# Fitting a helical minibinder to a restriction endonuclease S subunit

The target was restriction endonuclease subunit S from Bacteroidales: MIYNEYGNNIIEYIGHYTQLPDGWTFCRLDQIIGYEQSTAYIVESTAYDDSYSTPVLTAGKSFIIGYTNEATGIYSNLPCIIFDDFTTDSKLVDFPFKVKSSAMKILKVHKDIEVDYVAMFMSITKLVGDTHKRYWISEYSKLEIPIPSKAEQKRIIHAIHGIFTQLDLIMESL

The starting design was a 64-residue minibinder: DEYRKLLMEAIYIYSMVLDIIAKEEGYTEEEKEERFDNIVISLAKMSVEELKKAIEAGEKFLSQ

In silico complex, binder last:
């Protein structure tokens, strides 16, 4: 268990090892992710309608909270990761969207790193705390992720997707 | 959720463990791939408690 500069525990942080295989390296998330504020993509109206084409996202419990017909401020530089600066929840997104509020940050993974690999790491890496703090993106972005070759990244992604598909099928049959 | 997070974490750890062993033992890429698939299946058969122990063991291996 390790602590960030604010004394929070990071219980499920897999980047805390003293050795890596040859061909693997530690990178800080901010070295491989471009960070963008979501301000330009916030919906102006909450008059949502399921017949509209543009989803409005949060990274919280309800991923898509509605659809909008607004024609401007649609984020389309895909795929990307949306990140909730208060909860540290994140989601991989591969469709155009708008967001509910400035709590959402938009992350672009460096082209030489598989976005799924980073998204999966982030899904198991959470800063522990009882209170939401606006500072979490700057603290979270300093966490280190172990990066293998692109081939190895793809192998890990395929294994996780494949086994989770099998688990989903099993759970449906119960 | 807890189970899936532990399984994902174990897969990350054991991919690294396997890469170290594969280099030491001189596995071909085909041999490494087959062993990785078998590792993933084995991890997926574990309980939450077994996954926690496997993660701890893998972390110790990586800390040497």
């Amino acid at each position: 268990m390790i602590y960030n500069e604010y004394g929070n525990n990071i219980i499920e942080y897999i980047g805390h090892y003293t050795q890596l295989p040859d061909g693997w390296t530690f990178c800080r998330l901010d070295q491989i992710i471009g960070y963008e504020q979501s301000t330009a993509y916030i919906v102006e109206s909450t008059a949502y309608d399921d017949s509209y084409s543009t989803p409005v996202l949060t990274a919280g419990k309800s991923f898509i909270i509605g659809y909008t017909n607004e024609a401007t401020g649609i984020y389309s530089n895909l795929p990307c990761i949306i990140f909730d600066d208060f909860t540290t929840d994140s989601k991989l997104v591969d469709f155009p969207f708008k967001v509910k509020s400035s709590a959402m940050k938009i992350l672009k993974v460096h082209k030489d790193i598989e976005v799924d690999y980073v998204a999966m790491f982030m899904s198991i890496t959470k800063l522990v705390g009882d209170t939401h703090k606006r500072y979490w993106i700057s603290e979270y972005s300093k966490l280190e992720i172990p990066i293998p070759s692109k081939a190895e990244q793809k192998r890990i992604i395929h294994a996780i997707h494949g086994i989770f598909t099998q688990l989903d099928l099993i759970m449906e049959s119960l | 959720d807890e189970y899936r997070k532990l399984l994902m974490e174990a897969i990350y750890i054991y991919s690294m463990v396997l890469d170290i062993i594969a280099k030491e033992e001189g596995y071909t890429e085909e041999e490494k791939e087959e062993r990785f698939d078998n590792i993933v299946i084995s991890l997926a058969k574990m309980s939450v408690e077994e996954l926690k122990k496997a993660i701890e063991a893998g972390e110790k291996f990586l800390s040497q």

The site on the target had a hydrophobic, largely helical center that included Met120, Ile124, Ile156, Ile160, Ile163 and Phe164. Beside it lay a loop carrying Tyr17, Thr18, Gln19, Pro21 and Trp24, while Glu152, Arg155 and Asp168 supplied charges. The binder laid helix 1 across the center and onto the loop, rested helix 2 against the target's Arg155, Ala159 and Ile163, and met the loop again with the end of helix 3.

All structures and all gains or losses in binding were computed predictions, and none was checked by experiment. Each mutant was compared with the parent, meaning the best design up to that point.

## The flanking helices and the hydrophobic center

The swap S63N, at the end of helix 3, outperformed the starting design in silico. Serine had made a backbone hydrogen bond to the target's Thr18. Asparagine kept it, added a bond to the Thr18 backbone and leaned against Tyr17. The binder's Leu62 also gained bonds to Thr18, and its Ile20 reached the target's Leu20. The longer amide probably helped seat the helix against the loop, and S63N was carried forward.

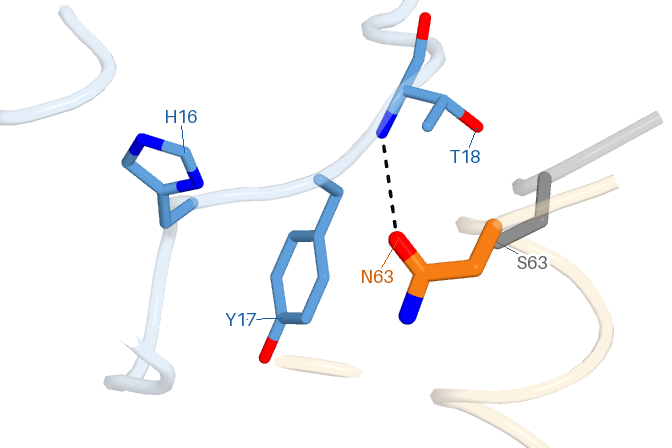
S63N beside the target's Tyr17 and Thr18, with the old side chain in gray, the new one in orange and target residues in blue. Throughout, dashed lines are the polar contacts of just the one model drawn; a bond that most other predictions lack is treated as absent in the text.

On helix 2, V40F was computed to be unfavorable. Valine had rested on the target's Ile163, and phenylalanine reached Ala159 as well. However, the binder's Leu7 and Ala44 lost Ile163, and its Phe36 lost Ala159, suggesting that the ring made room by displacing its neighbors.

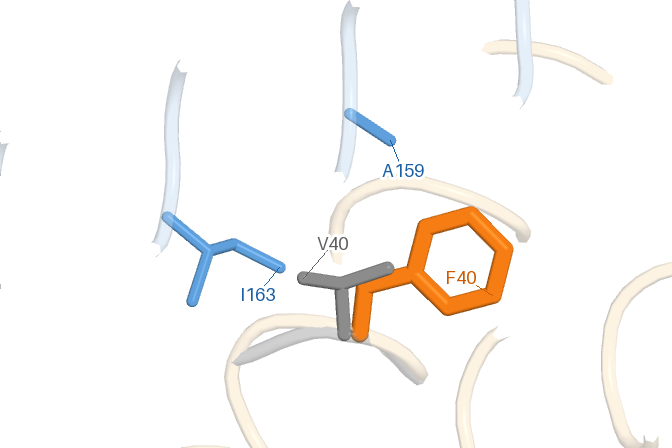
V40F with the target's Ala159 and Ile163.

A helix 1 mutant combining M8L and I13M underperformed in silico. Leu8 met the same target residues as methionine had: Met120, Ile124, Ile160 and Phe164. Position 13 gave up the target's Ile14 and only grazed Tyr17. Elsewhere, the binder's Phe36 gained the target's Ile156, but Leu7 and Glu59 lost packing against Ile163 and Tyr17, respectively. Neither swap could be blamed alone.

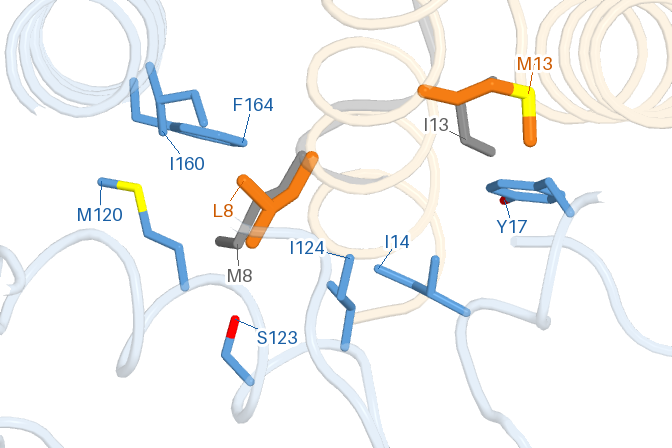
M8L and I13M among the target's Ile14, Tyr17, Met120, Ile124, Ile160 and Phe164.

## Along the target loop

L62N was computed to be unfavorable. The binder's Leu62 had lain against the target's Tyr17 while its backbone bonded to Thr18 and Gln19. Asparagine kept only the Tyr17 contact, and the binder's Ile20 slipped off the target's Gln19 and Leu20. Leucine's shape seemed to hold the main chain where it could pair with the loop.

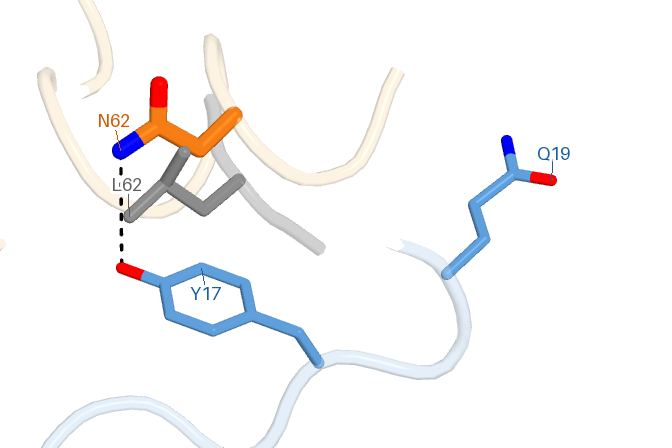
L62N near the target's Tyr17 and Gln19.

Together, M16D and E59V underperformed the parent by a wide margin in silico. The binder's Met16 had nestled among the target's Tyr17, Pro21 and Trp24, and its Glu59 had hydrogen-bonded to Tyr17. The mutant could not be placed reliably on the target, so its contacts were unknown. Burying a carboxylate among rings and removing a hydrogen-bond partner were both plausible costs.

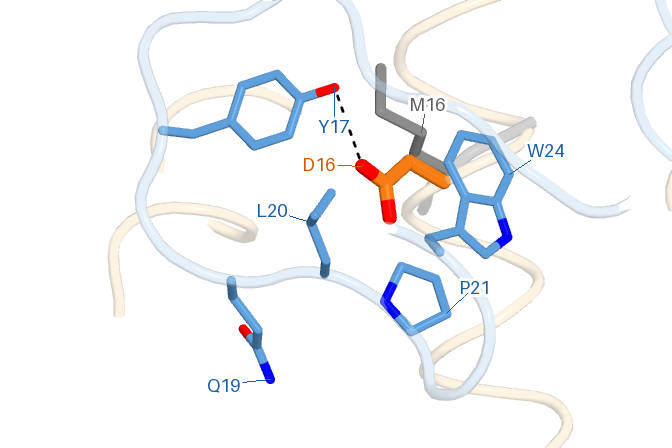
M16D with the target's Tyr17, Pro21 and Trp24.

The swap N63R was computed to be strongly unfavorable. Arginine retained the bond from its own backbone to the target's Thr18, but lost asparagine's bond to the Thr18 backbone and its contact with Tyr17. The binder's Glu59 also stopped resting on Tyr17. A compact amide apparently suited this spot much better than a long, charged chain.

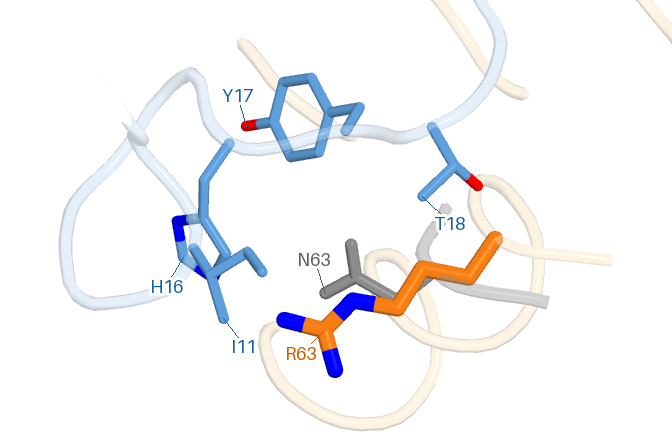
N63R beside the target's His16, Tyr17 and Thr18.

The M16L mutant underperformed in silico. Leucine touched the target's Tyr17, Pro21 and Trp24 just as methionine had, so the contacts did not explain the result. An unbranched, flexible chain may have fitted between the rings more closely.

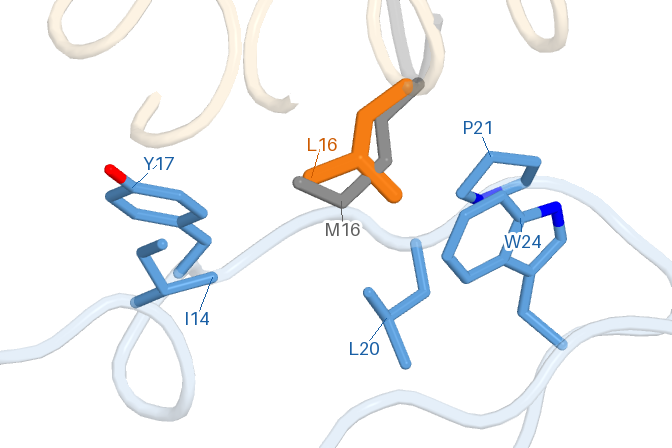
M16L among the target's Tyr17, Pro21 and Trp24.

## Helix 1 and its surroundings

M8D was computed to be highly unfavorable. Methionine had sat among the target's Met120, Ile124, Ile160 and Phe164, and with aspartate no dependable bound arrangement emerged. A carboxylate entering this pocket would have to shed its water with no polar partner in return, which was the likely penalty.

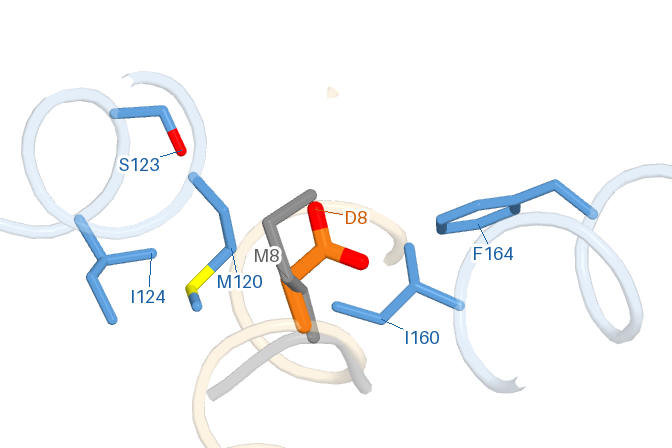
M8D with the target's Met120, Ile124, Ile160 and Phe164.

The pair E9G and D19S outperformed the parent in silico. Glu9 had lain against the target's Ile124, which glycine hardly reached. Ser19 kept aspartate's contact with the target's Pro21 and lost its hydrogen bond to Trp24, but it also removed a negative charge near Glu152. Relief of that repulsion may have outweighed the losses, which included the bond from the binder's Tyr12 to the target's Tyr117. Neither swap was tested alone, and both were carried forward.

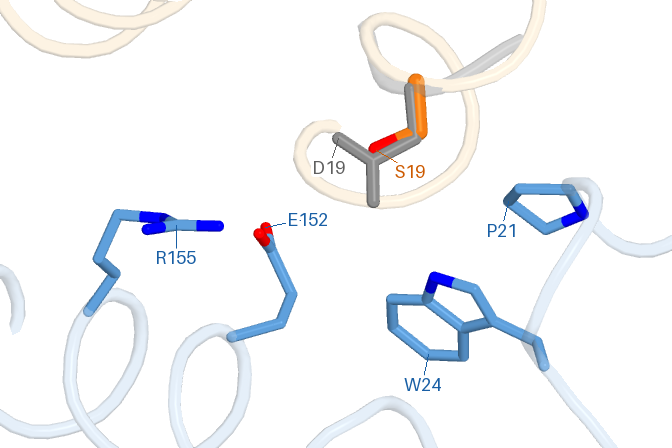
D19S near the target's Pro21, Trp24 and Glu152.

On neighboring helix 3, L62F underperformed badly in silico. Phenylalanine touched the target's Gln19 as well as Tyr17 and still made hydrogen bonds to the loop, but leucine's backbone-to-backbone pairing disappeared. The binder's Ile20 again lost the target's Gln19 and Leu20, and its Glu59 lost the bond to Tyr17. The larger ring probably pushed this edge out of register.

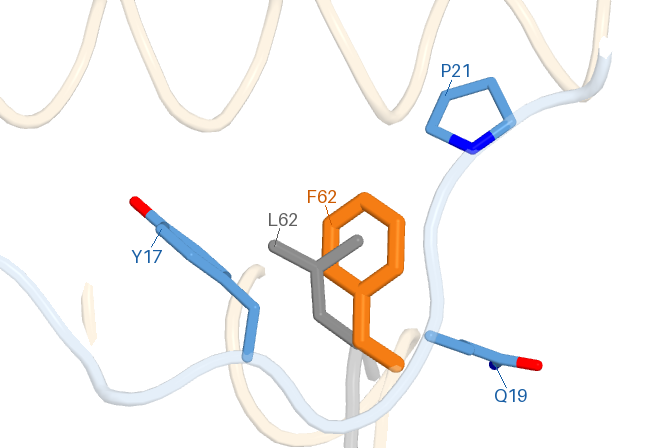
L62F beside the target's Tyr17, Gln19 and Pro21.

Combining Y3W with G9K was computed to be unfavorable. Tryptophan settled onto the target's Leu167, which tyrosine had only brushed. Unlike glycine, lysine lay firmly along the target's Ile14 and Ile124 and bonded to the Tyr13 backbone. The binder's Tyr12 gained contacts too, but its Leu7 left the target's Phe164 and its Ala44 left Ile163. Those hydrophobic losses may have mattered more than the additions.

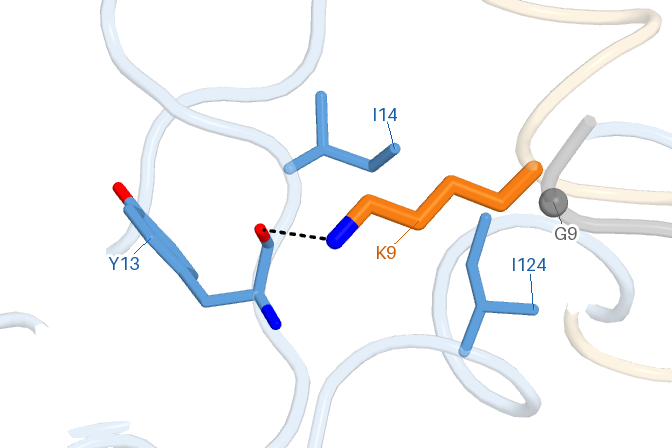
G9K with the target's Tyr13, Ile14 and Ile124.

With Y12L, the mutant outperformed its parent in silico. Tyrosine had contacted the target's Tyr117, Met120 and Pro146, whereas leucine exchanged Pro146 for Ile14 and Trp24. The binder's Phe36 and Val40 also gained contact with the target's Arg155 and Ala159, respectively. A smaller, nonpolar side chain probably let helices 1 and 2 settle more snugly, and Y12L joined the parent.

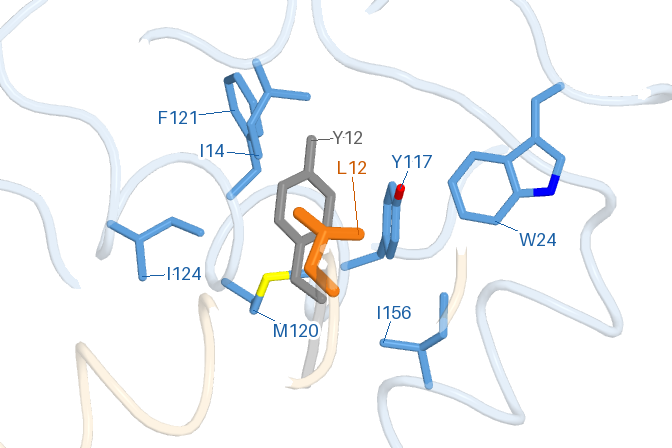
Y12L among the target's Ile14, Trp24, Tyr117 and Met120.

## The loop and the helix 2 edge

M16E was computed to be markedly unfavorable. Glutamate stayed against the target's Pro21 and Trp24 but lost methionine's contacts with Tyr17 and Pro146, and the binder's Ile20 lost the target's Leu20. Because glutamate is similar to methionine in length, its charge was the likelier problem in this nonpolar pocket.

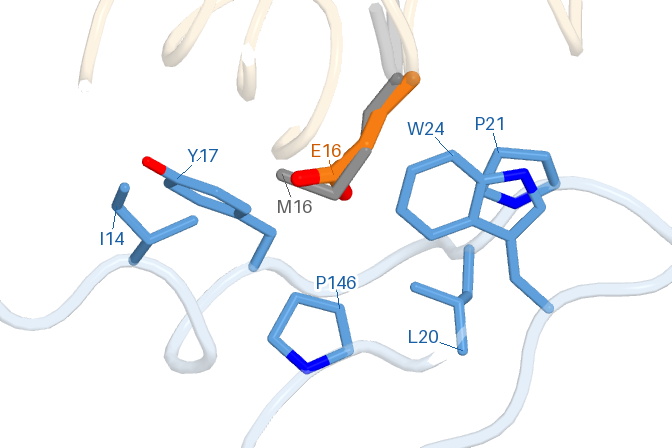
M16E with the target's Tyr17, Pro21, Trp24 and Pro146.

On helix 2, A44K greatly underperformed in silico. Both alanine and lysine touched the target's Ile163, but the binder's Glu33 and Phe36 lost packing against the target's Arg155 and Ile156, while its Ile55 reached the target's Ile2. These distant changes suggested that the long, charged side chain had shifted the binder.

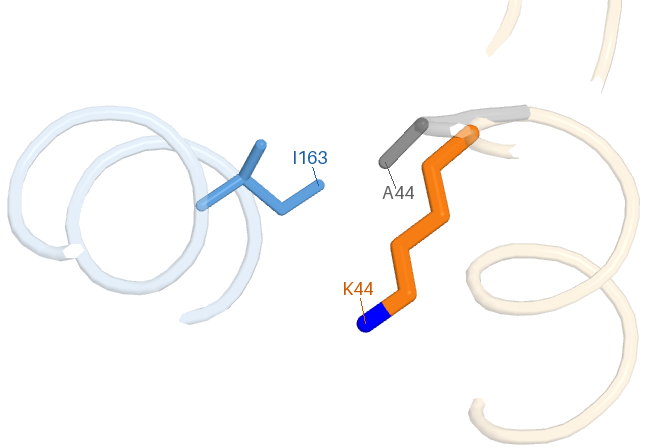
A44K beside the target's Ile163.

The swap L62P was computed to be unfavorable. Leucine's contact with the target's Tyr17 and its bonds to Thr18 and Gln19 vanished, and proline formed nothing lasting in their place. Proline lacks a backbone NH and restricts the main chain, which probably hindered pairing. As with asparagine and phenylalanine here, the binder's Ile20 came away from the target's Gln19 and Leu20.

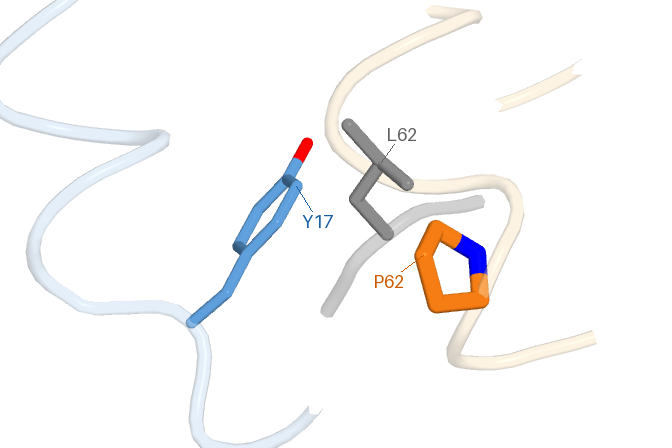
L62P near the target's Tyr17, with the old binder overlaid on the new pose.

## The rim and center of the helix 1 face

The mutant carrying G9K and F61Y performed on a par with the parent in silico. Lysine added packing against the target's Ile14 and Ile124, while position 61 kept its backbone bond to Gln19 with either ring. The extra contacts brought no net predicted benefit, and the parent was retained.

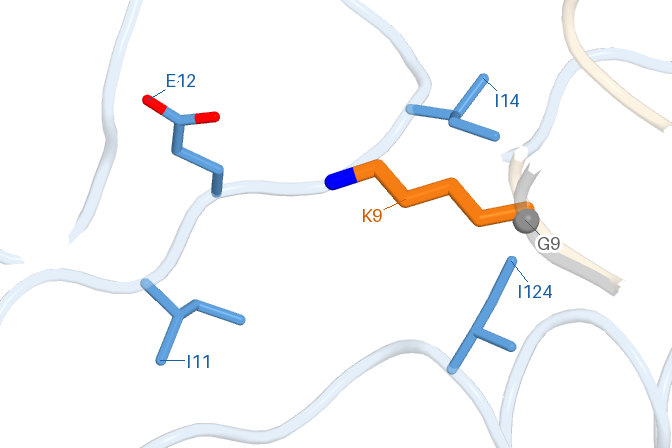
G9K beside the target's Ile14 and Ile124.

L12M was computed to be roughly neutral. Methionine kept leucine's contacts with the target's Ile14 and Tyr117 and traded Trp24 and Met120 for Phe121. This pocket seemed to accept either medium-sized nonpolar side chain, and leucine stayed.

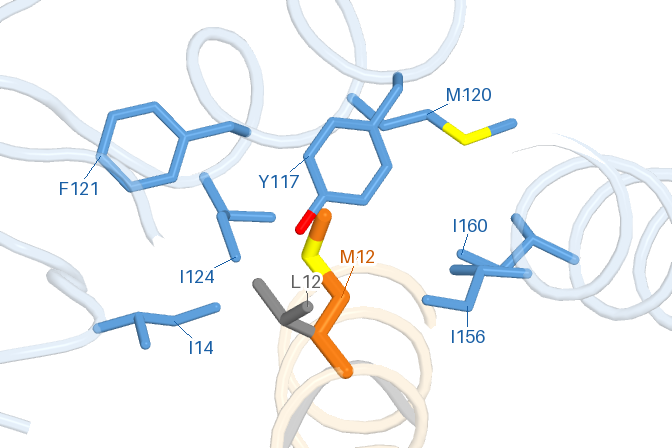
L12M among the target's Ile14, Tyr117, Met120 and Phe121.

Near the start of helix 1, R4I underperformed severely in silico. Arginine had lain along the target's Phe164 and formed a salt bridge with Asp168. Isoleucine touched Phe164 and Leu167 but could not pair with the charge, and the binder's Ile11, Glu33 and Ala44 all lost packing. The salt bridge probably helped orient the whole binder.

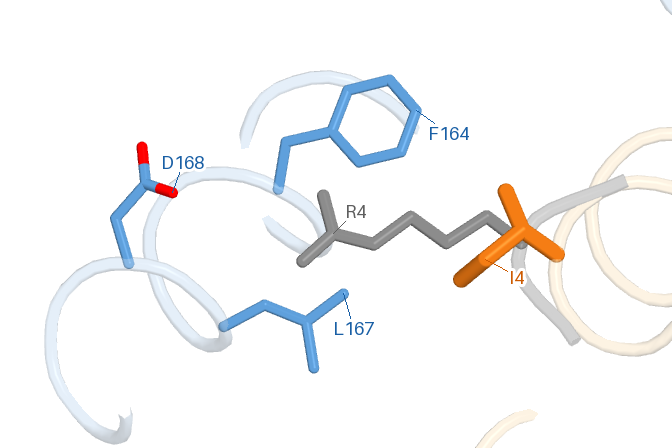
R4I with the target's Phe164, Leu167 and Asp168.

## The whole interface

The best design carried E9G, Y12L, D19S and S63N, and it far outperformed the start in silico, with a confidently predicted interface. Its sequence was: DEYRKLLMGAILIYSMVLSIIAKEEGYTEEEKEERFDNIVISLAKMSVEELKKAIEAGEKFLNQ

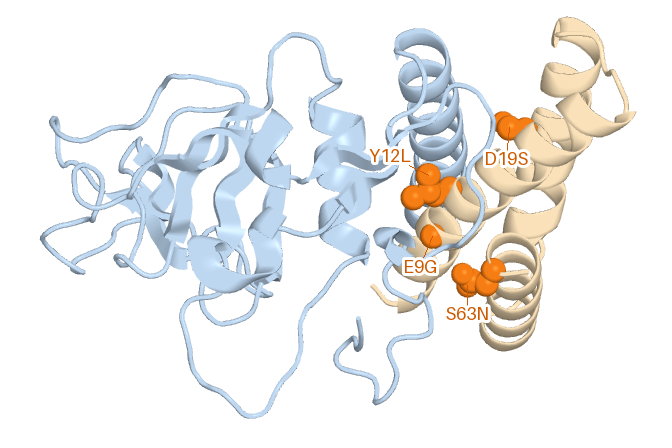
The final complex, with the target in pale blue, the binder in pale orange and the side chains that differ from the start as orange spheres.

Against this target, the predictions favored a nonpolar helix 1 face. The binder's Met8 filled the pocket formed by the target's Met120, Ile124, Ile160 and Phe164, leucine or methionine suited position 12, and Met16 fitted among the target's Tyr17, Pro21 and Trp24. At the edges, they favored the binder's Arg4 opposite the target's Asp168, and its Leu62 and Asn63 along the loop backbone. Neutral Ser19 near the target's Glu152 was favored too, though only tested together with Gly9.

The predictions disfavored acidic residues at binder positions 8 and 16, and even leucine at 16. They also argued for keeping positions 40 and 44 small opposite the target's Ile163, and for avoiding swaps that gained a local contact at the expense of the Arg4 salt bridge, the backbone pairing with the loop or the packing of neighboring residues.